Substitutions in an antibody Fv against a bacterial DUF892 family protein

The target is a bacterial DUF892 family protein, or possibly one domain of it: MNDTRSQLNSLLAYWLEHNVEHGAEFREWADKIAVEHADIAEQLRKAADKMAEADGHLNRAQQLLK

The starting Fv, numbered sequentially along each chain (H: heavy, L: light; target residues unprefixed): VH: EVKLLESGGGLVKPGGSLKLSCTASGITDTNLGQSWVRQIPEKRLEWVASILTNGSLYYPDSVAGRFTISRDNVRNILYLQMSSLRSEDTALYYCARGYALKYWGQGTLVTVSS VL: DIVMTQAAFSNPVTLGTSASISCRSTKSVVFPFGIIELYWYLQKPGQSPQLLIYQLSNRASGVPNRFSSSGSGTDFTLRISRVEAEDVGVYYCAQNLNFRRTFGGGTKLEIK

A model of the two together, with the target as the first chain:
Amino acid sequence: MNDTRSQLNSLLAYWLEHNVEHGAEFREWADKIAVEHADIAEQLRKAADKMAEADGHLNRAQQLLK
Amino acid sequence: EVKLLESGGGLVKPGGSLKLSCTASGITDTNLGQSWVRQIPEKRLEWVASILTNGSLYYPDSVAGRFTISRDNVRNILYLQMSSLRSEDTALYYCARGYALKYWGQGTLVTVSS
Amino acid sequence: DIVMTQAAFSNPVTLGTSASISCRSTKSVVFPFGIIELYWYLQKPGQSPQLLIYQLSNRASGVPNRFSSSGSGTDFTLRISRVEAEDVGVYYCAQNLNFRRTFGGGTKLEIK
Repeated sequence: MNDTRSQLNSLLAYWLEHNVEHGAEFREWADKIAVEHADIAEQLRKAADKMAEADGHLNRAQQLLK
Repeated sequence: EVKLLESGGGLVKPGGSLKLSCTASGITDTNLGQSWVRQIPEKRLEWVASILTNGSLYYPDSVAGRFTISRDNVRNILYLQMSSLRSEDTALYYCARGYALKYWGQGTLVTVSS
Repeated sequence: DIVMTQAAFSNPVTLGTSASISCRSTKSVVFPFGIIELYWYLQKPGQSPQLLIYQLSNRASGVPNRFSSSGSGTDFTLRISRVEAEDVGVYYCAQNLNFRRTFGGGTKLEIK
């Protein structure tokens, strides 16, 4: 097995798990701050949305690596 | 605000089966990785199953082939199907969420005895 | 799998003094980019485990800064300064390299 492929597979799994958690944290904090600062909340939600889009590509990369 | 609640534990004979459930509330993100961890009373913790955000499944050798983790993301329910149960599977079973196991339930007791 | 080893009991400590809890792994728990997959959990009497420290040295939300963790490759220490009565419980170390999590046997913190 190619060592590069094995390392990348581990990294993709790790990145996906942590990116999903970061997106969840962004949404949680958006909810907490929404009444006080709706503009900050909007940016946090947009960041979470973009992270979910990036995760779609990471998932596809992992599937292609199989 | 996140609350996890396990259910489905009970007494079962060796060779038997049980299905555990874990319901979640207070969650704004349903796609976190999810795990089952068991504990023999006042003894060590043992991880027994994980389902990652992408659906990948992981089990230790001690339960591989006998336990199956699954989830219903719409209803926010995590499951553990246990089969071919042995006395050493007797434990308090916790569900947990997050890569670092940030959120834990209260546990449901499984007793495997003749 | 990687075996995590802890002594079953800490040396008893006086309230307000410091405690140290050791953990050793049979293999390195270092992941690429310098990530160290070491975790600490506290289980207080009658409660579920709670996350204290993740990835060697990061405190979980709400954990006071009197808890700290350090170590290298295979040898790790949780330090608790100014021990309080509510710190009583069993402390578990764990690793999660390659999603194959294993826990230490737990160390019970005792107060004199």

All structures and binding effects here are computed predictions, not measurements.

Trial 1. Leucine in place of L:Pro32, with methionine in place of L:Phe99, loosens the predicted hold on the target. In CDR-L1, the leucine keeps proline's contact with Leu11 and also reaches Gln7. In CDR-L3, the phenylalanine rests against Ala13 and Glu17, whereas the flexible methionine finds no lasting partner. Losing the ring is the likelier cause, though the pairing prevents a firm assignment.

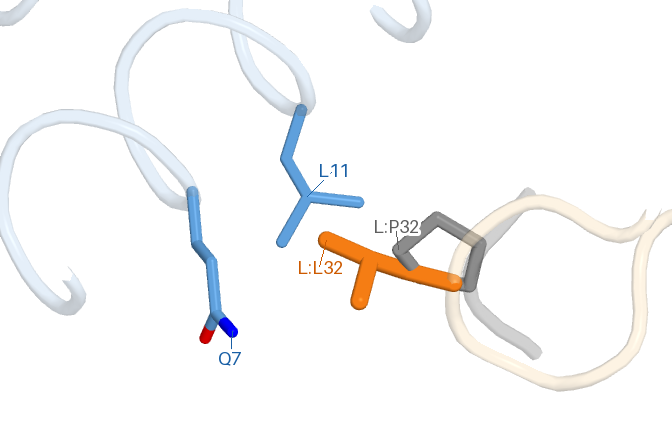
Leucine in place of L:Pro32 near Gln7 and Leu11, with the old side chain gray, the new one orange and target residues blue. Only one of the repeated predictions is pictured each time, with dashes for its possible hydrogen bonds; the description keeps to bonds found in a majority of the models.

Trial 2. Tryptophan in place of H:Asn31 gives an equivalent binder in the prediction. Asparagine at this CDR-H1 position only grazes Val20, and the much larger indole does no more. Extra hydrophobic surface presumably earns nothing unless it is buried against the target.

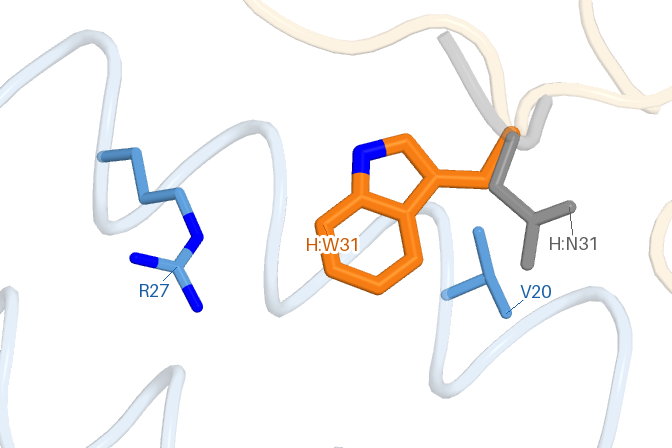
Tryptophan in place of H:Asn31, with Val20 and Arg27.

Trial 3. Tyrosine in place of H:Gly33 is computed to be unfavorable for binding. The glycine scarcely meets Glu17; the tyrosine packs against it, and L:Phe33 picks up Trp15. However, H:Leu32 loses Glu21, and H:Thr53 stops packing against Glu17 and Val20. I read this as a ring wedged into too small a space, displacing its neighbors.

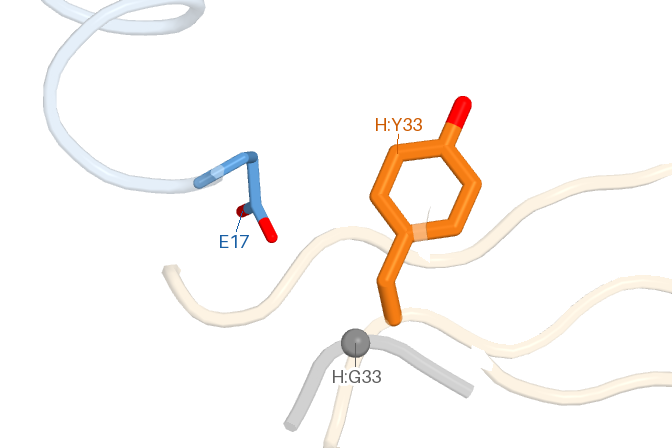
Tyrosine in place of H:Gly33, with Glu17.

Trial 4. With glutamate in place of H:Asp29 and isoleucine in place of H:Tyr99, the modelled grip is looser. In the baseline, the aspartate touches Ala24, while the CDR-H3 tyrosine lies against Tyr14, Glu17 and His18 and forms a backbone hydrogen bond with Glu21. The variant cannot be placed reliably on the target, so there are no new contacts to read. I suspect the loss of the well-connected tyrosine, but glutamate may contribute.

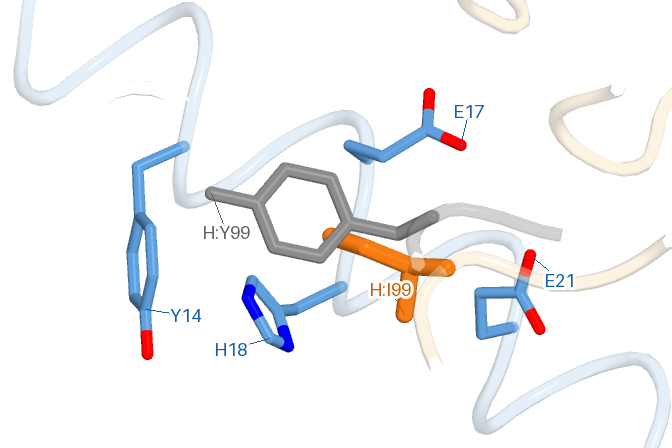
Isoleucine in place of H:Tyr99, with Tyr14, Glu17, His18 and Glu21.

Trial 5. Arginine in place of H:Tyr99 yields a binder predicted to be impaired. A positive charge looks attractive beside Glu17 and Glu21, yet again no trustworthy bound arrangement emerges. This time the substitution stands alone, which suggests that charge cannot make up for tyrosine's broad, rigid packing face.

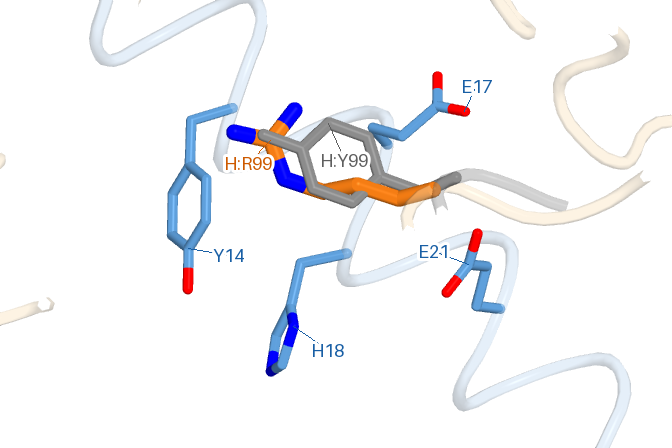
Arginine in place of H:Tyr99, with Tyr14, Glu17, His18 and Glu21.

Trial 6. Lysine in place of H:Thr28 is neutral for predicted binding. The threonine just brushes the target's Asp31, and lysine makes no persistent contact, let alone a salt bridge. At this edge of the interface, the long side chain probably stays in solvent.

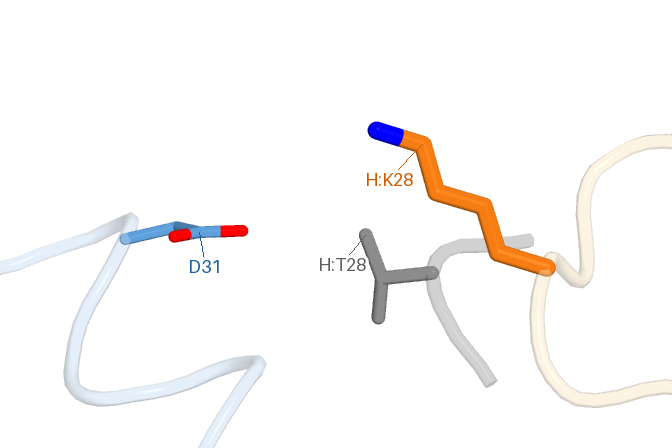
Lysine in place of H:Thr28, with Asp31.

Trial 7. Isoleucine in place of H:Leu52, together with serine in place of H:Gly98, weakens the computed hold. Isoleucine packs against Glu17 as leucine does, and serine turns glycine's glancing contact with Glu21 into a hydrogen bond. H:Lys102 gains a salt bridge to Glu28, and L:Gln55 a hydrogen bond to His18. Meanwhile, H:Tyr99 loses Tyr14 and trades its backbone bond with Glu21 for packing. The added polar contacts may not repay the cost of shedding water, but the contacts alone do not explain the decline or single out either substitution.

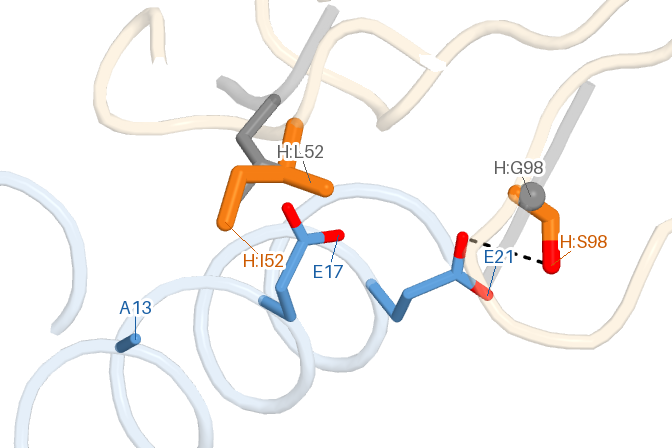
Isoleucine in place of H:Leu52 and serine in place of H:Gly98, with Ala13, Glu17 and Glu21.

Trial 8. Phenylalanine in place of L:Pro32 makes an improved binder by prediction, and becomes the baseline. Proline touches only Leu11, while the ring spans Leu11 and Gln7, plausibly burying more of the helix surface. Leucine reaches the same residues in trial 1, so that setback may stem from the accompanying methionine, or the ring may simply fit better.

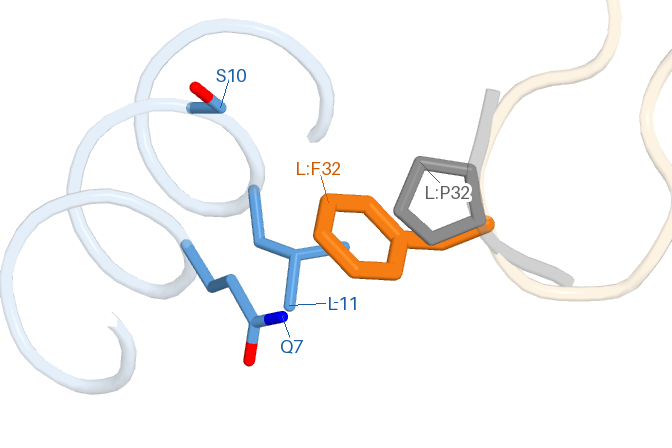
Phenylalanine in place of L:Pro32, with Gln7, Ser10 and Leu11.

Trial 9. Asparagine in place of H:Tyr103, with tyrosine in place of L:Phe31, has an unfavorable predicted effect. The asparagine gives up a faint contact with Glu28. L:Tyr31 retains phenylalanine's packing on Leu11 and Tyr14, but now hydrogen-bonds to the side chain and backbone of Ser10 instead of packing against it. H:Gly33 gains a backbone bond with Glu17, and H:Tyr99 gains Glu21 but loses Tyr14 and Glu17, while H:Asp29 leaves Ala24. The pair seems to shift the binder at the expense of useful packing.

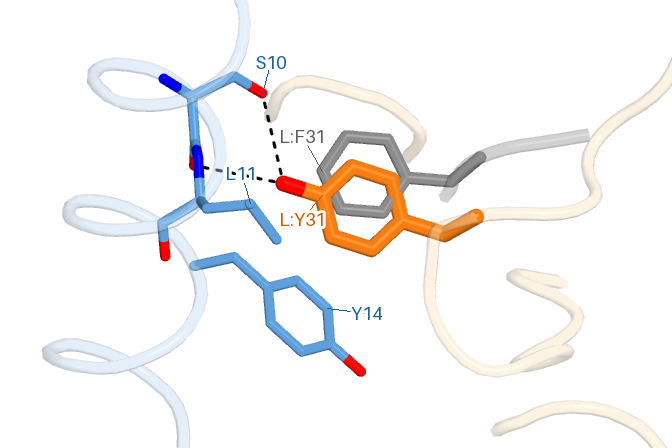
Tyrosine in place of L:Phe31, with Ser10, Leu11 and Tyr14.

Trial 10. Phenylalanine in place of H:Leu32 tightens the modelled hold and is carried forward. Leucine packs only against Glu21, whereas the ring also covers Val20 and Ala24. These small nonpolar side chains, a helical turn apart, offer a natural seat for an aromatic face, which apparently outweighs L:Phe99 losing Glu17.

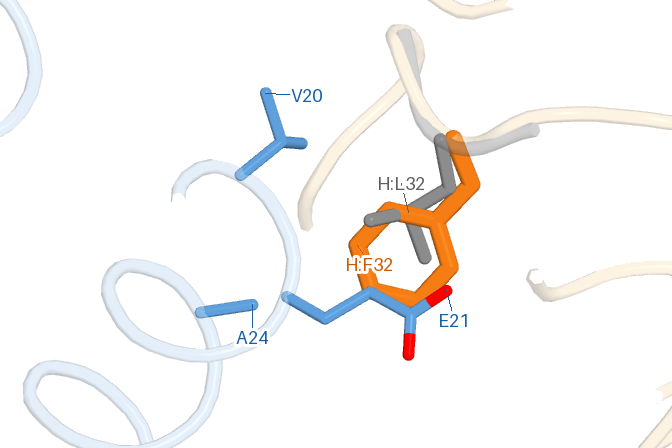
Phenylalanine in place of H:Leu32, with Val20, Glu21 and Ala24.

Trial 11. Serine in place of H:Asp29 leaves the predicted binding about equivalent. In the current baseline, the aspartate only skims Val20 and Ala24, and serine does the same. With so little contact, the negative charge appears dispensable.

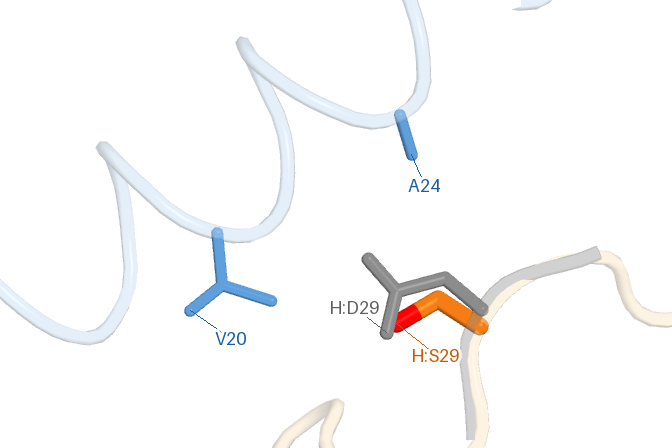
Serine in place of H:Asp29, with Val20 and Ala24.

Trial 12. Isoleucine in place of L:Phe99 works against binding in the model. The phenylalanine now lies on Ala13 and Tyr14, and isoleucine holds on to neither. Like methionine in trial 1, it is hydrophobic but fails to engage, so the ring's reach and flat shape probably matter.

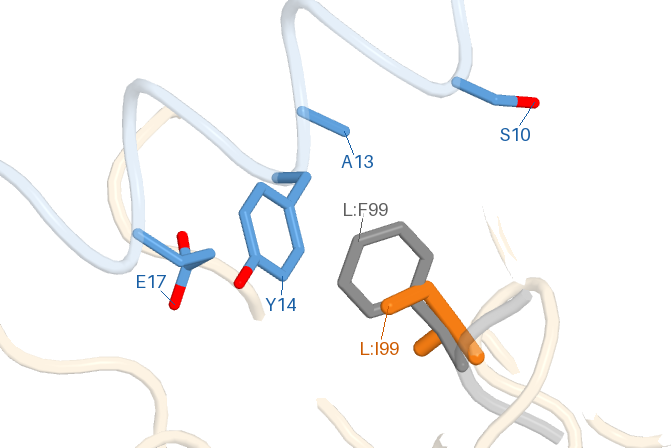
Isoleucine in place of L:Phe99, with Ser10, Ala13, Tyr14 and Glu17.

Trial 13. With serine in place of H:Asn31, the predicted hold is neither tighter nor looser. Both residues make only fleeting contact with Val20. Taken with the tryptophan in trial 2, this suggests a position largely indifferent to size.

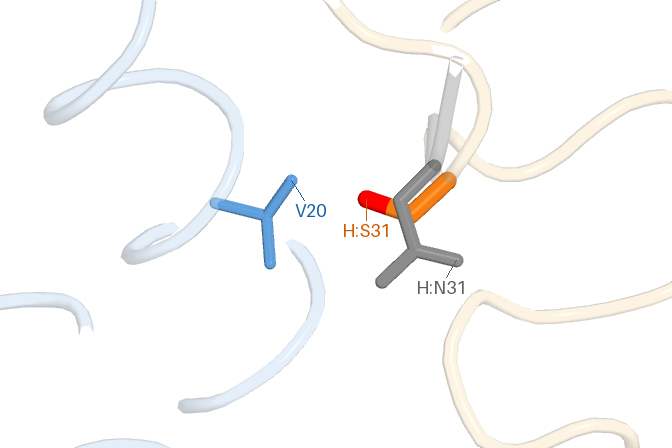
Serine in place of H:Asn31, with Val20.

Trial 14. Methionine in place of H:Gln34, with serine in place of H:Thr53, gives a binder predicted to be better, and both enter the baseline. Neither residue at H:34 has a stable target contact, so any effect there is probably indirect. In CDR-H2, serine keeps threonine's backbone and side-chain hydrogen bonds with Glu17 but, lacking the methyl group, gives up Val20. L:Phe99 regains Glu17, while H:Tyr99 loses Tyr14 and exchanges its backbone bond with Glu21 for packing. That same tyrosine shift accompanies a decline in trial 7, so the contacts do not clearly explain the gain, and neither substitution can take the credit alone.

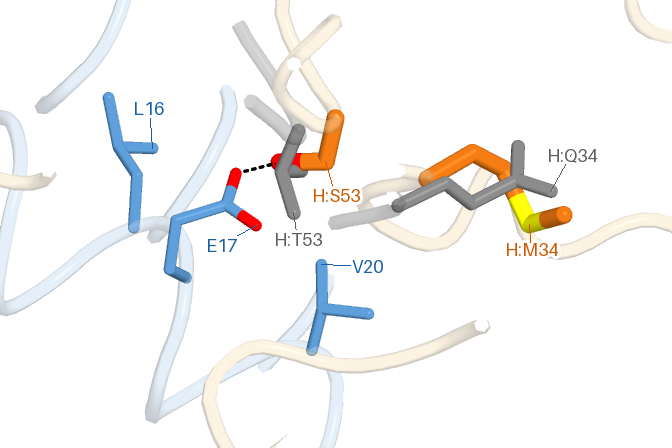
Serine in place of H:Thr53 and methionine in place of H:Gln34, with Leu16, Glu17 and Val20.

Trial 15. Proline in place of H:Asn31, with tyrosine in place of L:Phe33, has a neutral computed effect. Proline remains as marginal to Val20 as asparagine. The tyrosine keeps phenylalanine's contact with Leu11 but not with Trp15, hinting that Leu11 is the more important partner. The baseline stays unchanged.

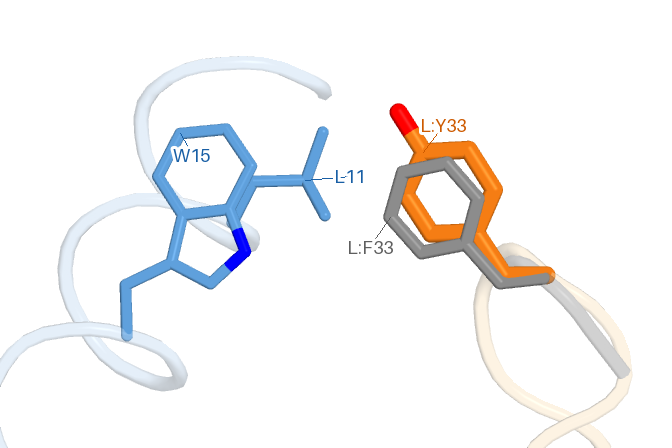
Tyrosine in place of L:Phe33, with Leu11 and Trp15.

Trial 16. Histidine in place of H:Tyr99, with tyrosine in place of L:Glu37, makes the predicted hold far looser. Histidine preserves the packing on His18 and Glu21 and adds backbone and side-chain hydrogen bonds with Glu21. L:Tyr37 packs against Tyr14, where glutamate only grazes Tyr14 and His18. H:Thr30 gains Val20, but L:Phe99 loses Tyr14. The smaller ring at H:99 or crowding around Tyr14 could be responsible, although the contacts hardly account for so large a drop.

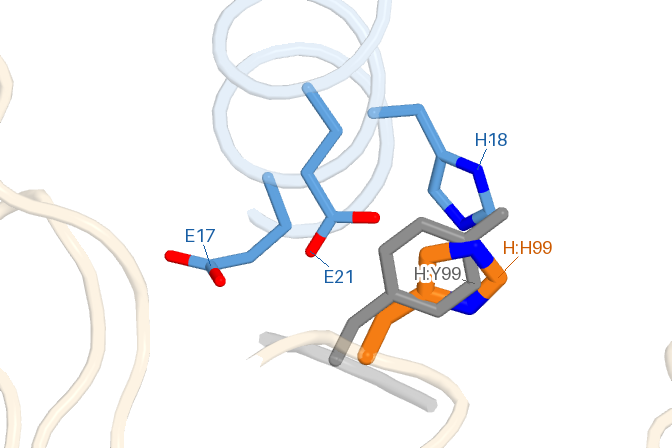
Histidine in place of H:Tyr99, with Glu17, His18 and Glu21.

The best design is the baseline from trial 14, carrying L:Phe32, H:Phe32, H:Met34 and H:Ser53. It is predicted to bind far better than the start, with moderate confidence in the modelled interface: VH: EVKLLESGGGLVKPGGSLKLSCTASGITDTNFGMSWVRQIPEKRLEWVASILSNGSLYYPDSVAGRFTISRDNVRNILYLQMSSLRSEDTALYYCARGYALKYWGQGTLVTVSS VL: DIVMTQAAFSNPVTLGTSASISCRSTKSVVFFFGIIELYWYLQKPGQSPQLLIYQLSNRASGVPNRFSSSGSGTDFTLRISRVEAEDVGVYYCAQNLNFRRTFGGGTKLEIK

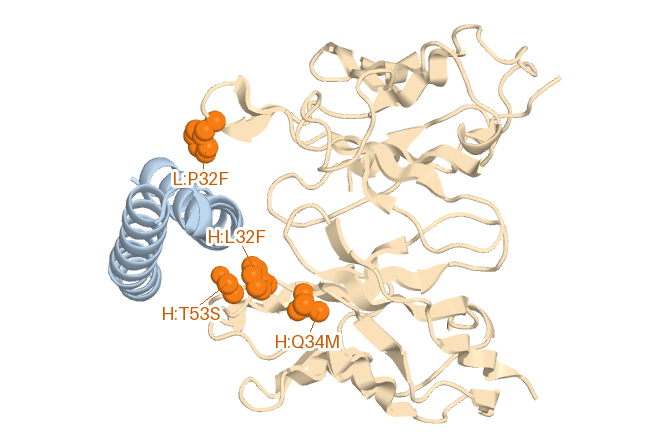
The final complex, with the target pale blue, the binder pale orange and side chains that differ from the start as orange spheres.

Against this target, the predictions favor aromatic rings laid along the helical surface from Gln7 to Ala24. L:Phe31, L:Phe32 and L:Phe33 gather around Leu11, L:Phe99 covers Ala13, Tyr14 and Glu17, and H:Phe32 sits on Val20, Glu21 and Ala24. H:Tyr99, against His18 and Glu21, is best kept, since every variant replacing it fares worse.

The favored polar anchor is a small hydroxyl residue at H:53, bonded to Glu17 beside the packing of H:Leu52. H:Asn54 bonds to Asn59 and Gln62, and L:Gln55 to Tyr14 alongside the packing of L:Ile35, though these positions are untested. H:Met34 is supported only in combination with H:Ser53.

The predictions argue against bulk at H:Gly33, aliphatic replacements for L:Phe99, and assuming that extra hydrogen bonds or complementary charges will help. The substitutions tried at peripheral H:28 and H:31, and serine at H:29, make little difference. The clearest computed gains come from putting a ring where a smaller nonpolar residue already touches the target and has more surface within reach.